Client: The target is a DUF6985 domain-containing protein from Ruminococcus, possibly just one domain of it: MFFRKPKKEKKENEKITNSVFGDLEFIDCAWEGDSVSSLFGEEKTIDLYVYADEDEKIIEENQEKVYQNYIRNRTEIEEAVRKVIFKEFKLPEDFDLSSRFRESSIIVTCDGNCGIAIVDNTYEMGHNRFKFVVETEPDYEFTDSEEYYLETK

The starting minibinder is: SRMEEFLTKFDIKILIREAIREGMNKDEILAFLRRVAEKNPDFRRILEEHLDDVLNAIDIYLRQAAARQ

Structure prediction before any mutation:
């Protein structure tokens, strides 16, 4: 059971162009746009989320810095993430990561962390895992923040 | 905590986009989110507290997907 807030007036989402993140649209606590990934294959466009306070909608300098660090060092970071995945899932050296995993989105948190949301396709109902990249350290940690299911699988 | 609530709300939006990628319509997405909520009390609490925002996100994301076709 839940209580509904009074119905809000219909409004259009705010849109901006940020020098670091590009074109963004504010949707429920995050600026949303596009990023790039070649984590599990050829480079492709994926979703970008930059979290911000819903009232102020400020993008912080530390969010811009960590994302710039991600973009500048993407090849190295993606290699480190792949190594963590091999270790975490105990995969053989010749395992094809793209047969099991797909990147979903890049996430920049209010605290200035940058992470990659990954889908694990071996679960019947679907399963999301998250990894945060810590700006100041060369070692990347695997963080499994939530498990969720897609019923159709 | 506020961080845990923030992460759970974020996960709802990701689940909506993934559900749309699987071809779900609005009613199917809501049914899916409710089934997830049955298994996760923190997810259920956030979904219930922010239902209007979730419904709005579903509408926005479905509109975006239709425009790309």
């Amino acid at each position: 059971m839940f209580f509904r807030k009074p119905k809000k007036e219909k409004k259009e989402n705010e849109k901006i162009t940020n020098s670091v993140f590009g074109d963004l649209e504010f949707i429920d606590c995050a600026w949303e746009g596009d990023s790039v990934s070649s984590l599990f294959g050829e480079e492709k466009t994926i979703d970008l989320y930059v979290y911000a306070d819903e009232d102020e909608k400020i993008i912080e300098e530390n969010q811009e810095k960590v994302y710039q660090n991600y973009i500048r060092n993407r090849t190295e970071i993606e290699e480190a993430v792949r190594k963590v995945i091999f270790k975490e899932f105990k995969l053989p050296e010749d395992f094809d990561l793209s047969s099991r995993f797909r990147e979903s989105s890049i996430i920049v948190t209010c605290d200035g962390n940058c992470g990659i949301a990954i889908v694990d396709n071996t679960y019947e109902m679907g399963h999301n895992r998250f990894k945060f990249v810590v700006e100041t350290e060369p070692d990347y940690e695997f963080t499994d923040s939530e498990e969720y299911y897609l019923e159709t699988k | 905590s506020r961080m845990e609530e923030f992460l759970t709300k974020f996960d709802i939006k990701i689940l909506i986009r993934e559900a749309i990628r699987e071809g779900m319509n609005k009613d199917e997405i809501l049914a899916f989110l409710r089934r997830v909520a049955e298994k996760n009390p923190d997810f259920r609490r956030i979904l219930e507290e922010h239902l209007d925002d979730v419904l709005n996100a579903i509408d926005i994301y479905l509109r975006q997907a239709a425009a790309r076709q």

How does it sit?

Consultant: All structures and substitution effects here are computed predictions, not measurements. The binder's first helix lies across the target's strands, with Phe6, Phe10 and Ile14 covering a patch around target Tyr49 and Tyr51. Binder Lys13, Arg17 and Glu18 form salt bridges, while Ile60 and Tyr61 in the third helix rest on target Ile27.

Client: Each round builds on the best design so far, the parent sequence. What does F10I+Y61E do?

Consultant: It is predicted to be damaging. Binder Phe10 originally touches target Tyr49, Tyr51 and Ile107, and binder Tyr61 hydrogen-bonds to target Glu32. The variant has no reliable pose. A glutamate may repel Glu32, but neither substitution is isolated.

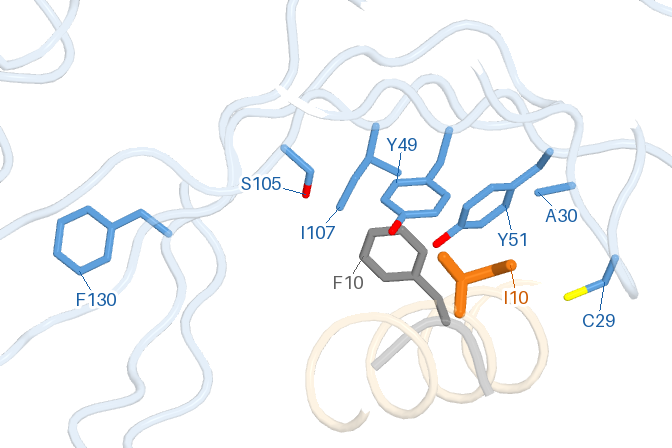
F10I is shown near target Tyr49, Tyr51 and Ile107, with the old side chain gray, the new orange and target residues blue. These views use one predicted model apiece and draw its polar contacts as dashes; only those that persist from model to model count as bonds in the text.

Client: And K13L+E48F?

Consultant: That pair is predicted to be severely damaging. Binder Lys13 pairs with target Glu32 and hydrogen-bonds to the backbone of target Ile27 and Asp28. Leucine's side chain can do neither, which is the likelier cause, since binder Glu48 has no steady contact.

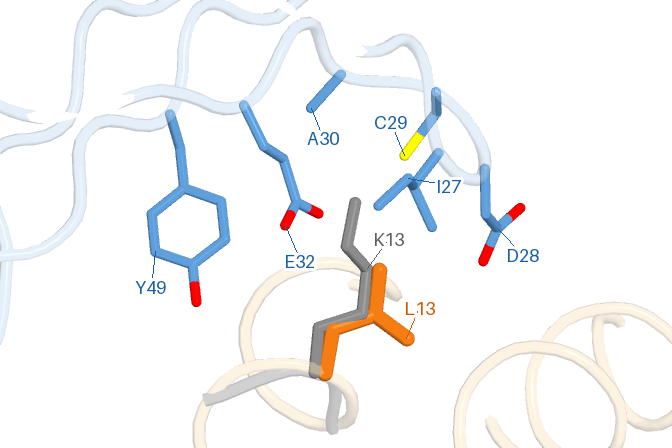
K13L is overlaid on the parent pose near target Ile27, Asp28 and Glu32.

Client: What about R17E+A19T?

Consultant: The prediction is again severely damaging. Binder Arg17 bridges target Glu32 and Asp47, so reversing its charge probably brings repulsion. Binder Ala19 makes no lasting contact, though threonine could weaken the first helix.

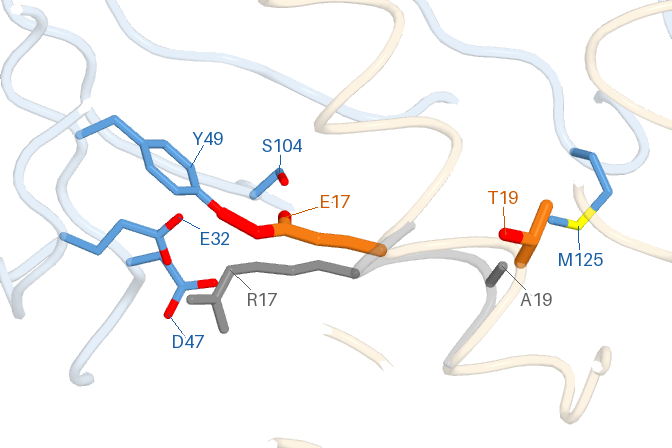
R17E+A19T is shown with target Glu32, Asp47 and Tyr49.

Client: How does M3R+K39V fare?

Consultant: It is predicted to be tolerated, with no real change. Neither original residue engages the target steadily, and the replacements only graze its acidic residues as the pose shifts. The parent sequence stays.

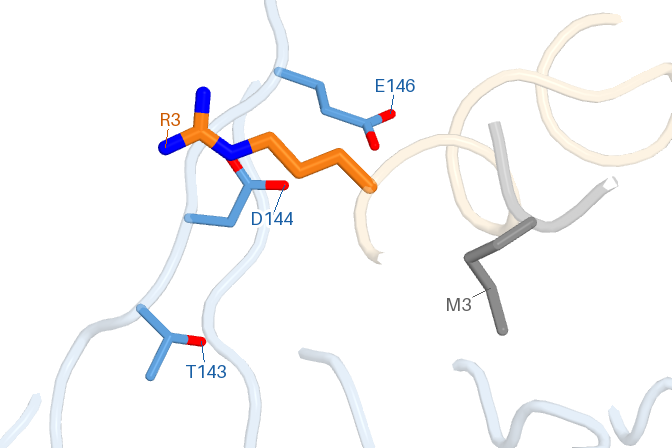
M3R appears near target Asp144 and Glu146, with the old binder overlaid on the new pose.

Client: And L15I?

Consultant: This should be tolerated, without gain. Leucine brushes target Leu150, while isoleucine brushes target Met125, Arg129 and Tyr148 in a shifted pose. Both remain peripheral.

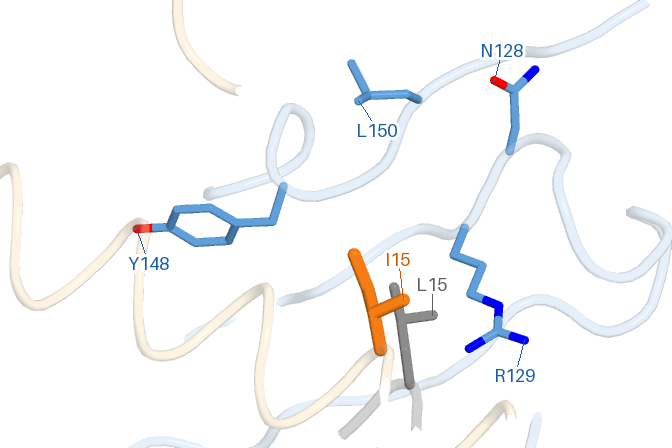
L15I is shown near target Arg129, Tyr148 and Leu150.

Client: What happens with V36R+Y61F?

Consultant: A damaging effect is predicted. Binder Val36, in the second helix, has no steady contact, while phenylalanine lacks the hydroxyl that binder Tyr61 offers target Glu32. That hydrogen bond may matter, but there is no dependable pose to confirm it.

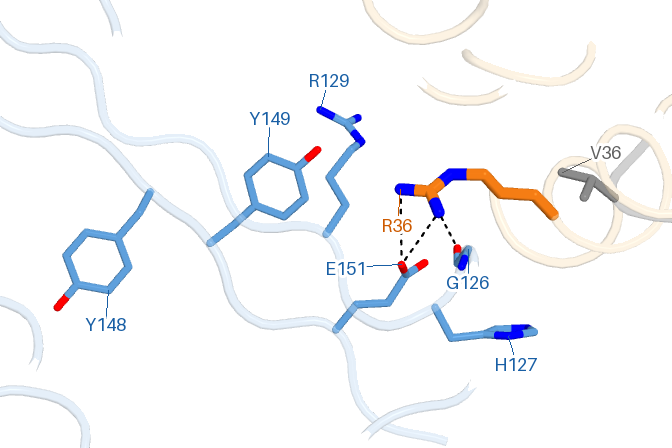
V36R is shown near target His127, Arg129 and Tyr148.

Client: And M24V+F43V?

Consultant: The pair is predicted to be tolerated, level with the parent sequence. Binder Val24, in a loop, gains contact with target Met125, and position 43 trades a glancing touch on target Tyr148 for one on Leu150. The pose shifts without net benefit.

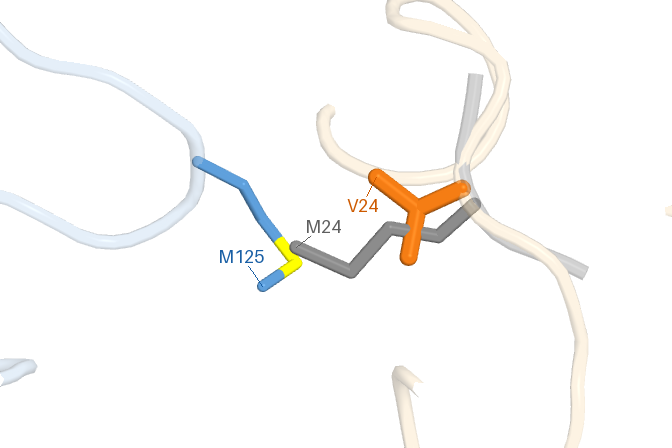
M24V appears beside target Met125, with the old binder overlaid on the new pose.

Client: What about R17M+F43D?

Consultant: It is predicted to be tolerated, with little difference. Binder Met17 loses both salt bridges and only skims target Tyr49, and binder Asp43 has no steady partner. In the shifted pose, binder Ile14 reaches target Ile107, which may help compensate. Losing the charge at 17 seems easier to absorb than reversing it.

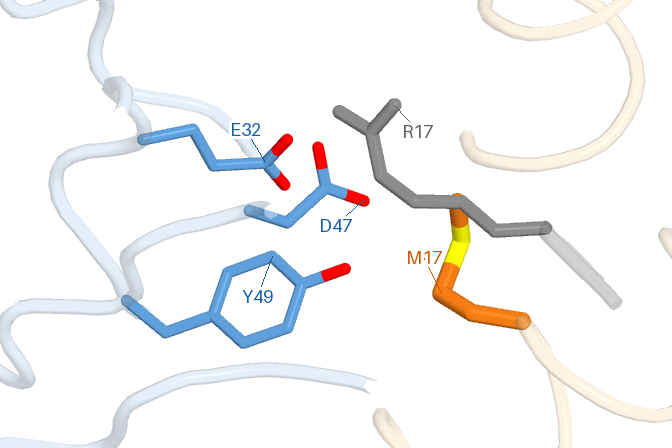
R17M is shown with target Glu32, Asp47 and Tyr49.

Client: And R35E+Y61M?

Consultant: This round is predicted to be damaging. Binder Arg35 has no stable contact, whereas methionine at 61 cannot reproduce tyrosine's hydrogen bond to target Glu32. The pose is uncertain, but suspicion again falls on losing Tyr61.

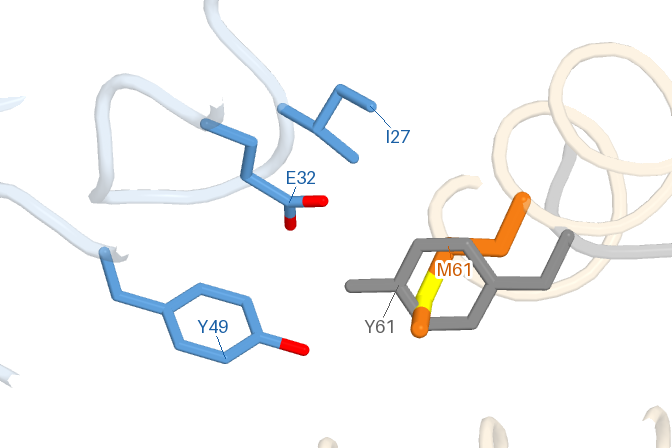
Y61M is shown with target Ile27, Glu32 and Tyr49.

Client: What does K13D+F32K do?

Consultant: It is expected to be severely damaging. Aspartate puts a negative charge where binder Lys13 meets target Glu32, probably causing repulsion. Binder Phe32 has no steady target contact, but a lysine there might disturb the binder's own packing.

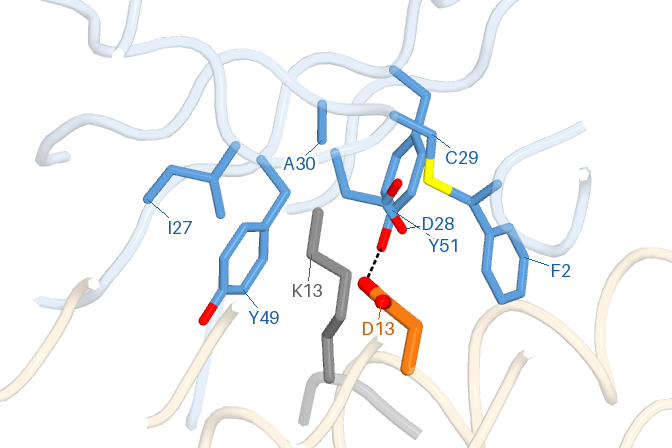
K13D is shown near target Ile27, Asp28 and Tyr49.

Client: And R17Y+Y61R?

Consultant: Severely damaging, by prediction. Both original binder residues engage target Glu32, so replacing them together may dismantle that polar network. The new side chains cannot be placed reliably.

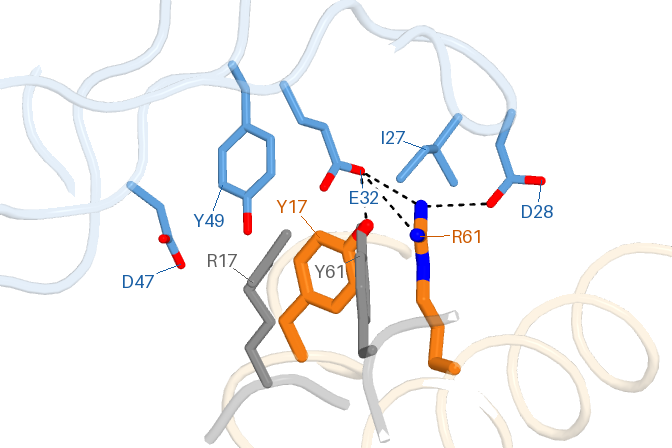
R17Y+Y61R is shown with target Ile27, Glu32 and Asp47.

Client: How about M24W?

Consultant: It is predicted to be tolerated, with no advantage. The loop tryptophan gains contact with target Met125, as valine does, suggesting that this contact adds little whatever the side chain's size.

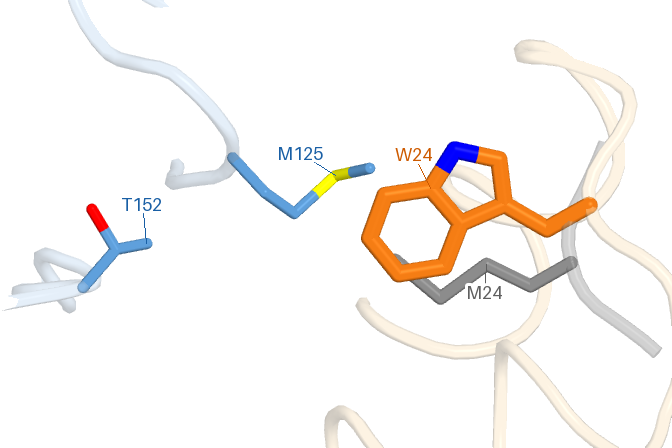
M24W is shown with target Met125 and Thr152.

Client: And L7R+A57T?

Consultant: This is predicted to be strongly advantageous, and it becomes the parent sequence. Neither original residue has a steady contact. Now Arg7 in the binder's first helix forms a salt bridge with target Glu146, and Thr57 in its third helix rests against target Ile27. They may secure separate parts of the site, though their shares are unknown.

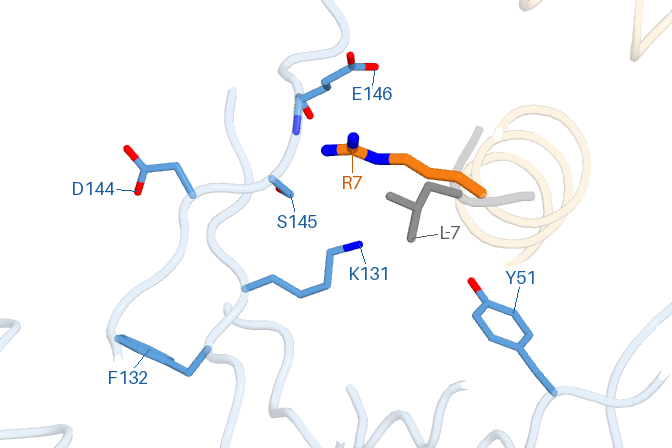
L7R is shown near target Asp144, Ser145 and Glu146.

Client: What about F43I?

Consultant: An advantageous effect is predicted, and the substitution is carried forward. In this parent sequence, binder Phe43 has no lasting contact, whereas isoleucine settles against target Tyr148. Its branched hydrocarbon may fit that ring better, even though binder Tyr61 loses its contact with target Ile27.

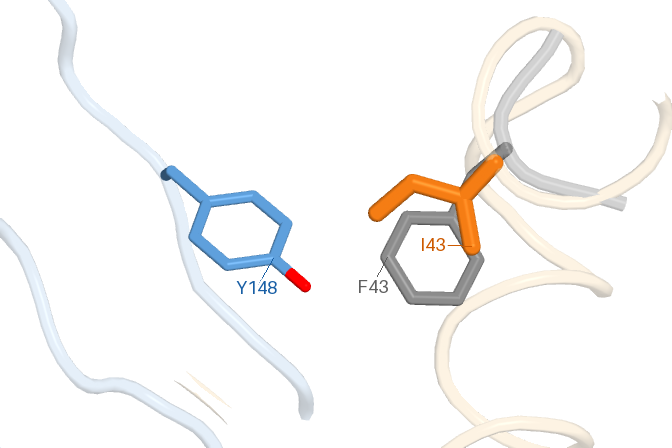
F43I is shown beside target Tyr148.

Client: And R2K?

Consultant: It should be tolerated, leaving things as they are. Either positive side chain at binder position 2 forms a salt bridge with target Asp53.

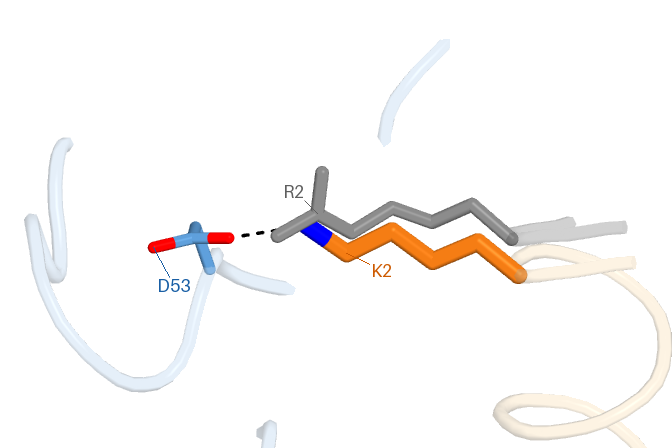
R2K is shown beside target Asp53.

Client: How does V36N fare?

Consultant: It is predicted to be tolerated, without improvement. Binder Val36 now lies against target Tyr148, while asparagine only grazes target Glu151. That packing appears dispensable.

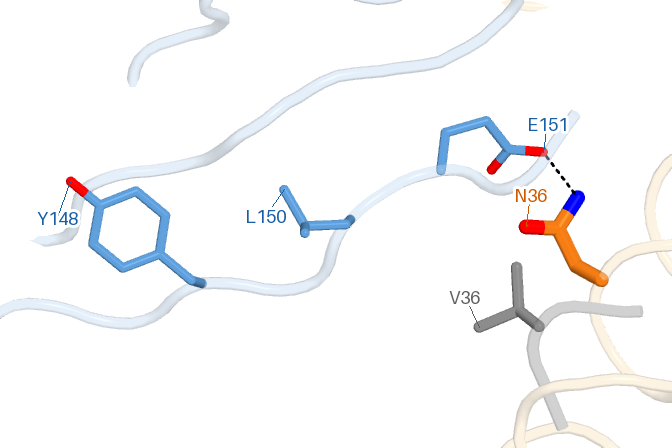
V36N is shown with target Tyr148, Leu150 and Glu151.

Client: And F10V+E18K?

Consultant: The pair is predicted to be advantageous, and both join the parent sequence. Binder Val10 keeps contact with target Tyr49, Tyr51 and Ile107 but loses Ala117. Binder position 18 gives up its salt bridge with target Arg102, and the lysine instead lies along target Val119 and hydrogen-bonds to the backbone of target Glu124. Binder Met3 and Phe6 gain contacts, perhaps because the smaller valine lets the helix settle, while binder Thr57 leaves target Ile27. Neither substitution can be credited alone.

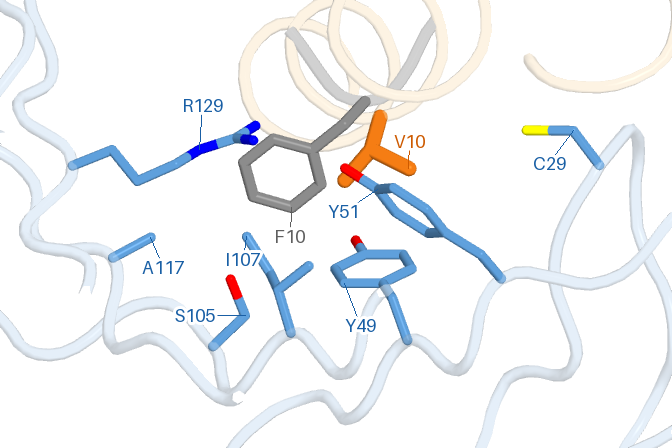
F10V is shown with target Tyr49, Tyr51 and Ile107.

Client: What about D53N?

Consultant: It is predicted to be tolerated, with no clear gain, and is not kept. Binder Asp53 sits near the like-charged target Asp28. Asparagine makes a hydrogen bond there, and binder Thr57 regains target Ile27. These contacts do not explain the lack of benefit.

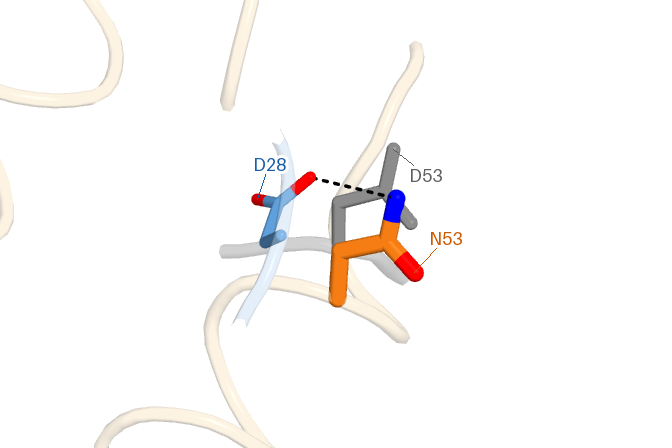
D53N is shown beside target Asp28.

Client: Which design is best overall?

Consultant: The one carrying L7R+F10V+E18K+F43I+A57T, predicted to be far better than the start, with a confidently modelled interface: SRMEEFRTKVDIKILIRKAIREGMNKDEILAFLRRVAEKNPDIRRILEEHLDDVLNTIDIYLRQAAARQ

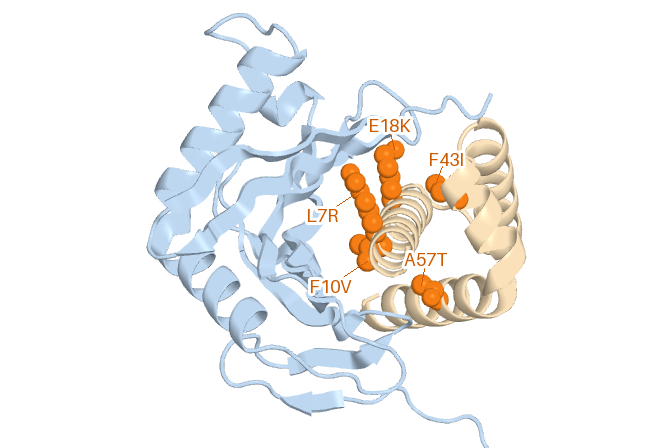
The final complex is shown with the target pale blue, the binder pale orange and side chains that differ from the start as orange spheres.

Client: So what does this target want from a binder?

Consultant: The predictions favor a first helix with hydrophobic residues at 3, 6 and 10 over the patch formed by target Tyr49, Tyr51, Ile107 and Cys110, and valine is large enough at 10. Around it they favor positive side chains facing acids: binder position 2 to target Asp53, Arg7 to target Glu146, and Lys13 and Arg17 to target Glu32. They also favor binder Lys18 together with Val10, Thr57 together with Arg7, and isoleucine at 43, although neither 43 nor 57 is a steady contact in the final model.

The predictions argue against acids at binder positions 13 and 17, though methionine can be tolerated at 17. They also favor keeping binder Lys13 and the hydrogen-bonding Tyr61, since every variant replacing either fares worse, albeit always with a second substitution present.